Target, dynein light chain from Cyprinoidei: MEILTTKMSDEMQREVLQVALLAVNMYTKDNDIATNIKKEFERKHGGTWHCIIGSSGYNVKLKCYINVSVGDKDILLFRTD

Starting design, a 75-residue minibinder: MSEAERKEEFKRRLRARLEAAIARGELDLSPAEVESIVEQAANMLIDDGDFENAMRSIPRIVESLVAASAERRAQ

Predicted starting complex, target first:
Amino acid sequence: MEILTTKMSDEMQREVLQVALLAVNMYTKDNDIATNIKKEFERKHGGTWHCIIGSSGYNVKLKCYINVSVGDKDILLFRTD
Amino acid sequence: MSEAERKEEFKRRLRARLEAAIARGELDLSPAEVESIVEQAANMLIDDGDFENAMRSIPRIVESLVAASAERRAQ
């Protein structure tokens, strides 16, 4: 499990790693994993969050984002508001 | 079984497995950290409603936590 790039507090980065680890192990489909991660962050922190799972590269310049690798999954989580 | 009862049963089983891994020395988690993991996983469970799949995932969750812990200790 590895953080690739981020603009997010250290505590929130730790939360992402835990949530992502749980989601990847609780669900098998990428859509379900991504939906679950986004929903958990909206529940806990409020705001509008988005989660993308894929092997393609991303480049975002937002105030709050994280890109992590968990197992063979490349996960991007970011906030738009 | 109600949604609240399923959530509580999932928490009990996950907590027990985490505590067993701690007792075996495979995890180093405080009681507060155990409860944080347990509560968060349970909150993620309720949205999907697939209780049996969630219960089957508990060993994978614990194994992943143990592997992550072993990786940190090796650094």

The site centres on a target helix whose Val19, Leu21, Leu22, Ala23 and Met26 form a hydrophobic patch, bordered by polar target residues including Arg14, Glu15, Gln18, Glu40, Arg43 and Lys44. The binder covers it with helices 2 and 3, and its Met44 makes the broadest contact. All structures and outcomes here are computed, with effects on binding inferred from modelled complexes rather than measured.

S36D, in binder helix 2, is predicted to strengthen binding. Ser36 only grazes target Gln18, whereas the longer aspartate hydrogen-bonds to it, a likely source of the gain. This variant becomes the working design.

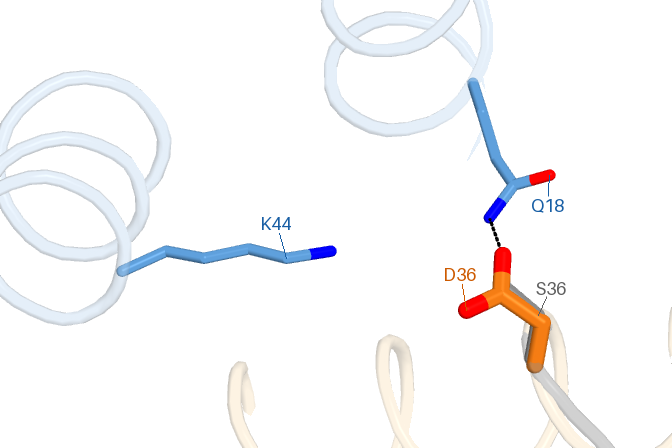
S36D beside target Gln18 and Lys44, with the old side chain gray, the new one orange and target residues blue. These views use one predicted model apiece and draw its polar contacts as dashes; only those that persist from model to model count as bonds in the text.

With L18Y/A41L/S69D, predicted affinity increases. Ala41 in helix 2 reaches only target Leu22, while leucine also covers Gln18 and Val19. Two binder positions without steady contacts acquire partners: Tyr18 in helix 1 hydrogen-bonds to target Gln18, and Asp69 in helix 3 forms a salt bridge with target Arg14. The pose shifts, so binder Asp36 and Gln40 leave target Gln18 for Lys44 and Glu15, respectively. Any of the three edits may contribute, and all are carried forward.

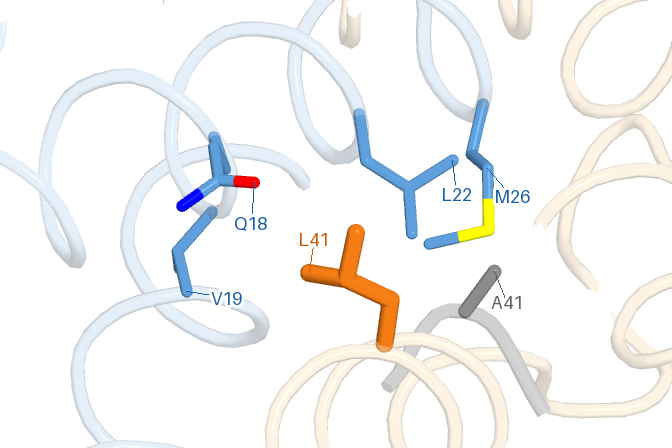
A41L with target Gln18, Val19, Leu22 and Met26.

N43D, in helix 2, underperforms the working design in silico by a wide margin. An acid beside target Arg43 looks attractive, but Asp43 keeps little of the asparagine's contact with it. Binder Met44 also loses its backbone hydrogen bond to target Asn36, suggesting that the edit unsettles its neighbour.

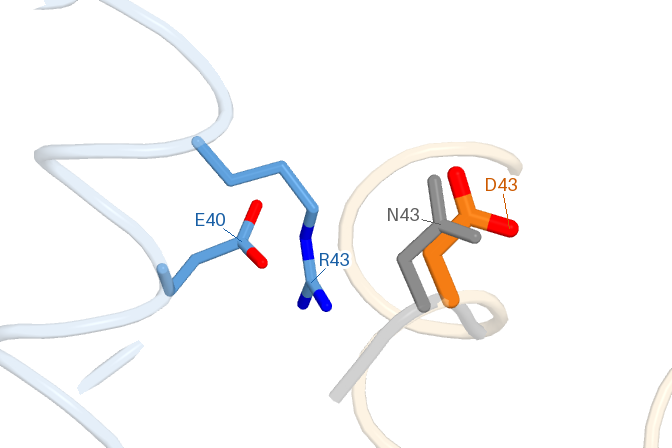
N43D near target Glu40 and Arg43.

M44S/I46V/D69N is predicted to weaken binding greatly, and the binder cannot be placed reliably. Serine is too small to replace Met44 against target Val19, Leu22, Ala23 and Met26, and neutral Asn69 cannot keep the salt bridge to target Arg14. Either loss could matter, while binder Ile46, in a loop, has little contact to lose.

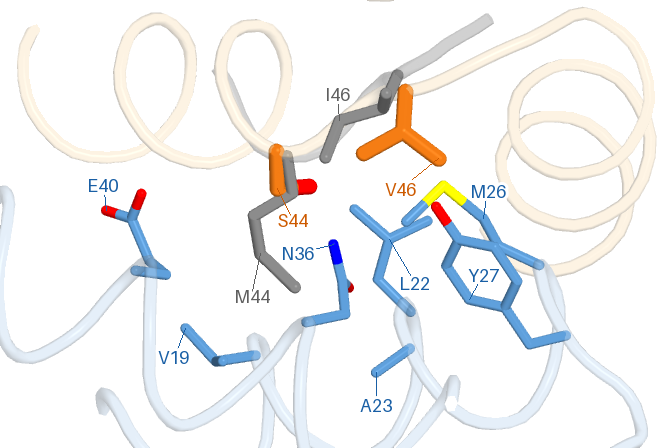
M44S and I46V laid onto the working design's pose, with target Val19, Leu22, Met26, Tyr27 and Asn36.

I46V alone leaves predicted affinity about the same. Isoleucine skims target Tyr27 and Asn36, and valine skims Met26 and Tyr27; binder Ala54 loses contact with target Met26 at no evident cost. This points to M44S, D69N or both as the cause of the previous drop. The working design stays as it is.

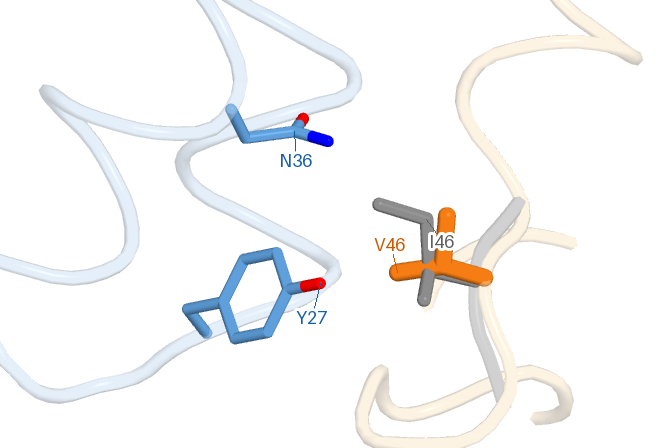
I46V next to target Tyr27 and Asn36.

For D36W/D50Q/R72E, predicted affinity decreases sharply, and the model settles on no dependable pose. Tryptophan removes the charge that pairs binder Asp36 with target Lys44, and Gln50 may disturb helix 3 where it shares a backbone hydrogen bond with target Met26. Glu72 should relieve repulsion from target Arg14, but any benefit is hidden in this combination.

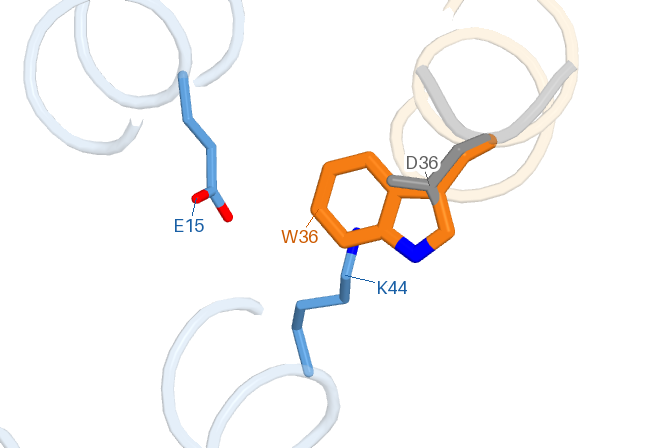
D36W laid onto the working design's pose, near target Glu15 and Lys44.

L41R/N43Q/M44T, all in helix 2, underperforms badly in silico and yields no trustworthy complex. Arg41 would bring a charge onto target Val19 and Leu22, and short, branched Thr44 lacks methionine's reach across the same patch. Both are plausible causes, though lengthening binder Asn43 beside target Arg43 may also count.

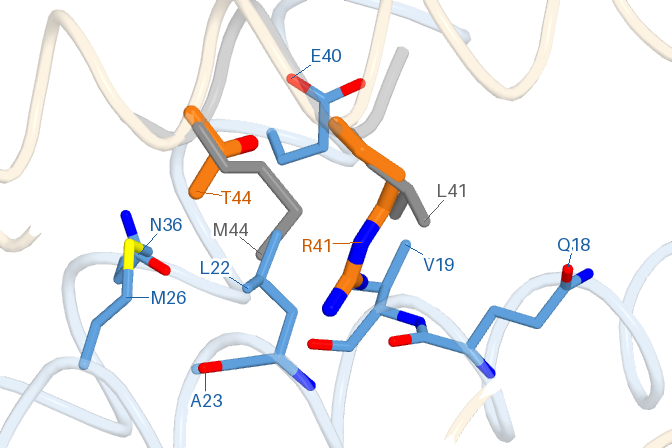
M44T and L41R on the working design's pose, facing target Gln18, Val19, Leu22, Ala23 and Met26.

F10I/Q40V/L65D is predicted to weaken binding severely, leaving the pose uncertain. Valine cannot make the side-chain hydrogen bonds of binder Gln40 to target Glu15 and Glu40. The smaller Ile10 may fall short of target Leu22, and Asp65 gives up leucine's nonpolar surface against target Arg14, despite offering a complementary charge.

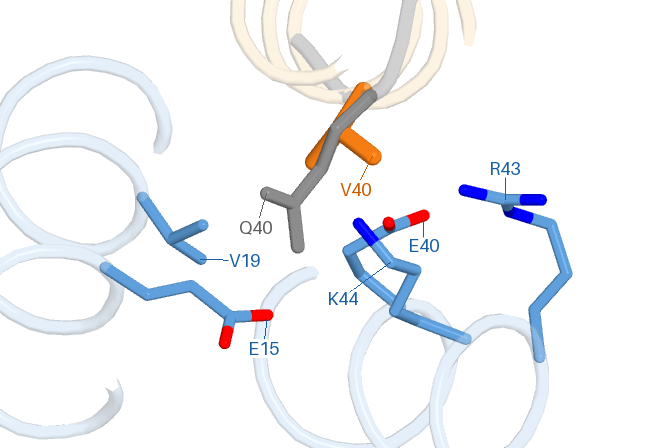
Q40V on the working design's pose, among target Glu15, Val19, Glu40, Arg43 and Lys44.

With L29V/N43D/S64N, predicted affinity decreases. Here binder Asp43 does form a salt bridge with target Arg43, Asn64 rests against target Leu21, and loop residue 29 remains peripheral. As with N43D alone, however, the backbone hydrogen bond from binder Met44 to target Asn36 disappears, which may outweigh the new charge pair.

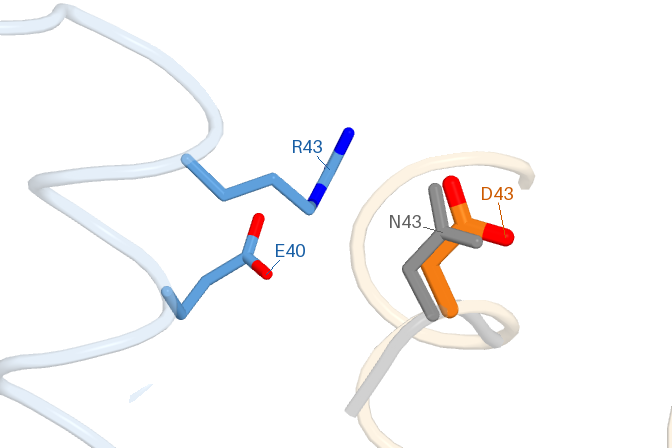
N43D in this variant, with target Glu40 and Arg43.

L29A/L41N/S64W underperforms heavily in silico, with no reliable placement on the target. Asn41 would set a polar amide against target Val19 and Leu22, where leucine supplies hydrophobic cover. Trp64 in helix 3 may crowd target Met1 and Leu21. Binder Leu29 hardly meets the target, but its role is not isolated.

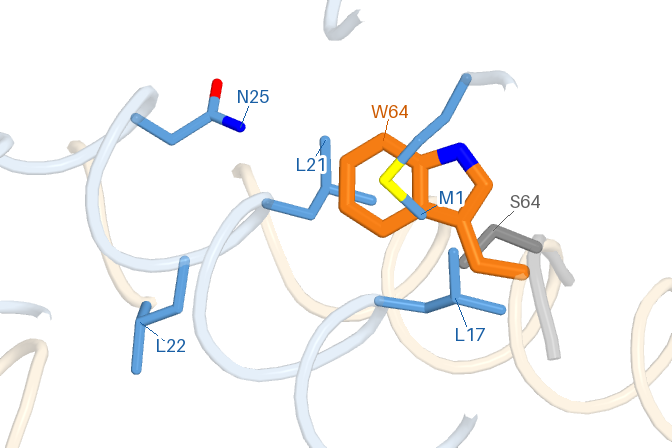
S64W laid onto the working design's pose, near target Met1, Leu17, Leu21, Leu22 and Asn25.

L45I/I46V/L65F outperforms the working design in silico. Leu65 in helix 3 contacts only target Arg14, whereas the phenylalanine ring spreads across Arg14, Leu17 and Gln18. In the binder's loop, residue 45 withdraws from target Leu22 and Val46 stays marginal, while nearby Asp50 trades its backbone hydrogen bond with target Met26 for a bond to Tyr27. The broader aromatic contact is a reasonable explanation, though it is not tested alone. All three edits are carried forward.

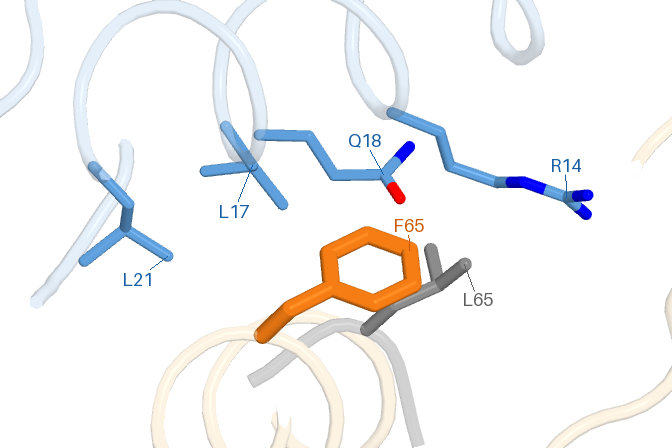
L65F against target Arg14, Leu17, Gln18 and Leu21.

Y18L/L29Q/S64F brings a large decrease in predicted affinity, and the pose is unresolved. Leu18 lacks the hydroxyl that suits tyrosine to hydrogen bonding with target Gln18. Phe64, like tryptophan earlier, may be too bulky where serine already meets target Leu21. Any effect of Gln29 in the binder's loop cannot be separated from these.

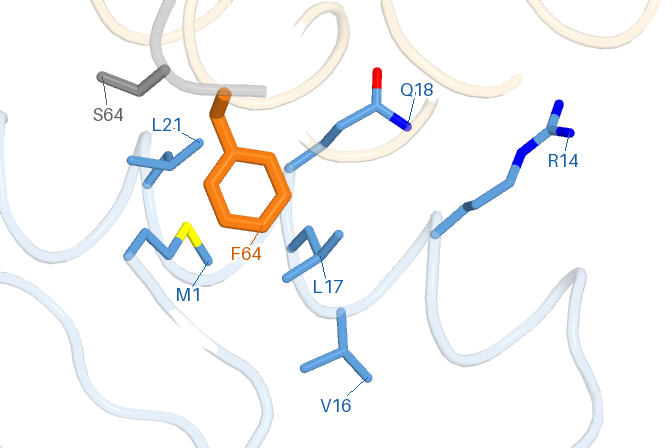
S64F on the working design's pose, with target Met1, Leu17, Gln18 and Leu21.

Q40R is predicted to weaken binding substantially. Binder Gln40 hydrogen-bonds to target Glu15, Glu40 and Lys44, since its neutral amide can both donate and accept. Arginine forms salt bridges with both glutamates but brings positive charge close to target Arg43 and Lys44. Binder Asn43, Met44 and Phe65 also lose some packing. This mixed-charge surface appears to suit the amide better.

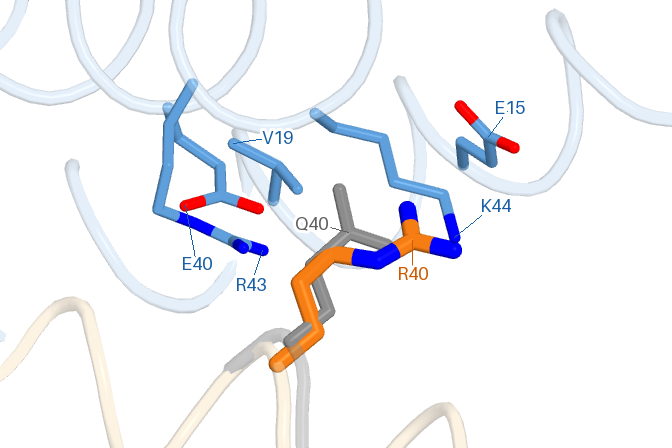
Q40R among target Glu15, Val19, Glu40, Arg43 and Lys44.

M44S/F65P/A68I underperforms in silico. The binder adopts a different pose, with Ser44 against target Thr35 and Lys38, and Pro65 and Ile68 making only faint contacts outside the original site. Removing two large hydrophobic side chains probably releases the original arrangement, and proline may also distort helix 3.

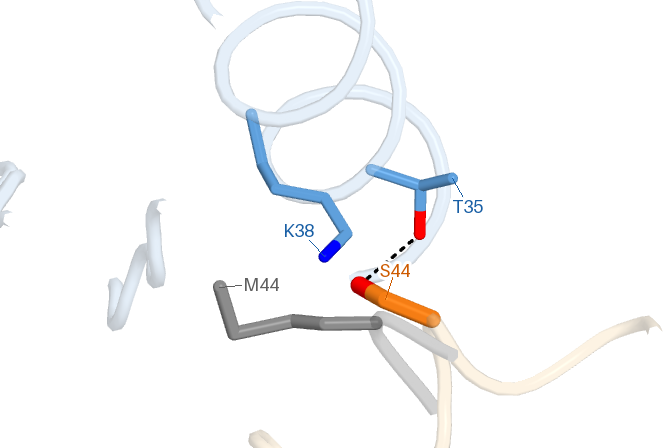
M44S near target Thr35 and Lys38, with the working design laid onto the new pose.

For D50N/I61T/R72I, all in helix 3, predicted affinity decreases steeply. Asn50 preserves the contacts with target Tyr27, so the other edits are likelier causes. Thr61 exchanges hydrophobic contact with target Leu21 and Leu22 for a hydrogen bond to Asn25. Ile72 reaches target Leu17 but gives up the salt bridge to Asp10. Binder Ala68 also loses its contacts, and a restored salt bridge from Asp69 to target Arg14 does not compensate.

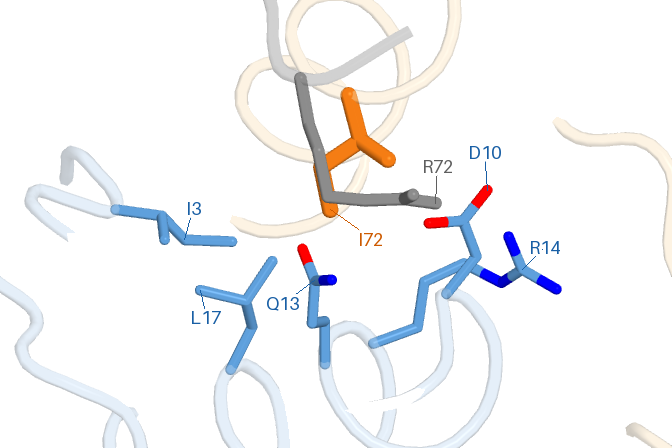
R72I with target Ile3, Asp10, Gln13, Arg14 and Leu17.

D28E/N43E/I45W is predicted to weaken binding. The binder docks differently, with residue 43 leaving target Arg43 and making a backbone hydrogen bond to target Asn31. Neither Glu28 nor Trp45, both in binder loops, holds a steady contact. The contacts do not reveal which edit drives the move.

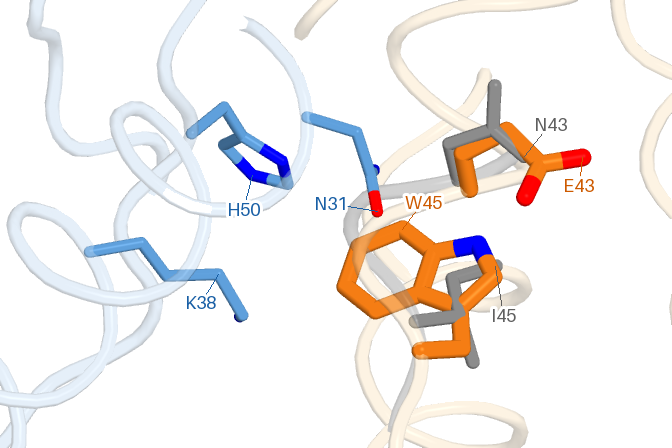
N43E and I45W with target Asn31, Lys38 and His50, the working design laid onto the new pose.

The best design overall carries L18Y/S36D/A41L/L45I/I46V/L65F/S69D. It far outperforms the starting design in silico, and its interface is modelled with confidence.

Final sequence: MSEAERKEEFKRRLRARYEAAIARGELDLSPAEVEDIVEQLANMIVDDGDFENAMRSIPRIVESFVAADAERRAQ

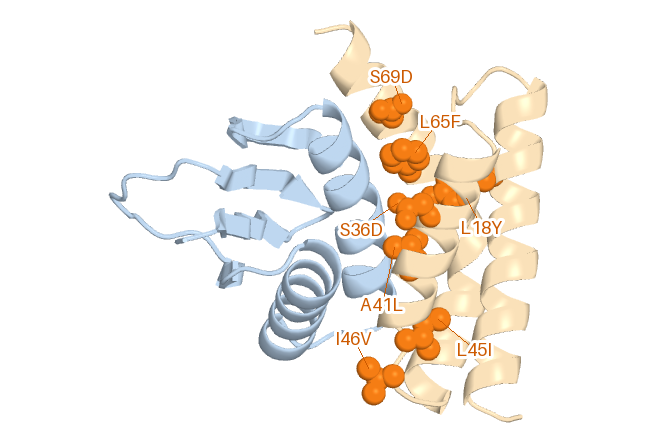
The final complex, with the target pale blue, the binder pale orange and side chains that differ from the start as orange spheres.

The predictions favor a binder with a hydrophobic centre: Leu41 and Met44 over target Val19 and Leu22, Ile61 over target Leu21 and Leu22, and an aromatic residue at 65 along target Arg14, Leu17 and Gln18. Around it they favor neutral amides at binder positions 40 and 43, an acid at 36 facing target Lys44, Tyr18 bonded to target Gln18, and Arg72 paired with target Asp10. Binder position 46 accepts isoleucine or valine.

Single edits support Asp36 and argue against Arg40 and Asp43 in the binder. The other preferences rest mostly on combined edits and are less certain. With that caution, the predictions favor avoiding small or polar side chains at binder positions 41, 44 and 61, bulky aromatics at 64, and aspartate or proline at 65. A new salt bridge is not expected to help if it costs the packing and hydrogen bonds around it.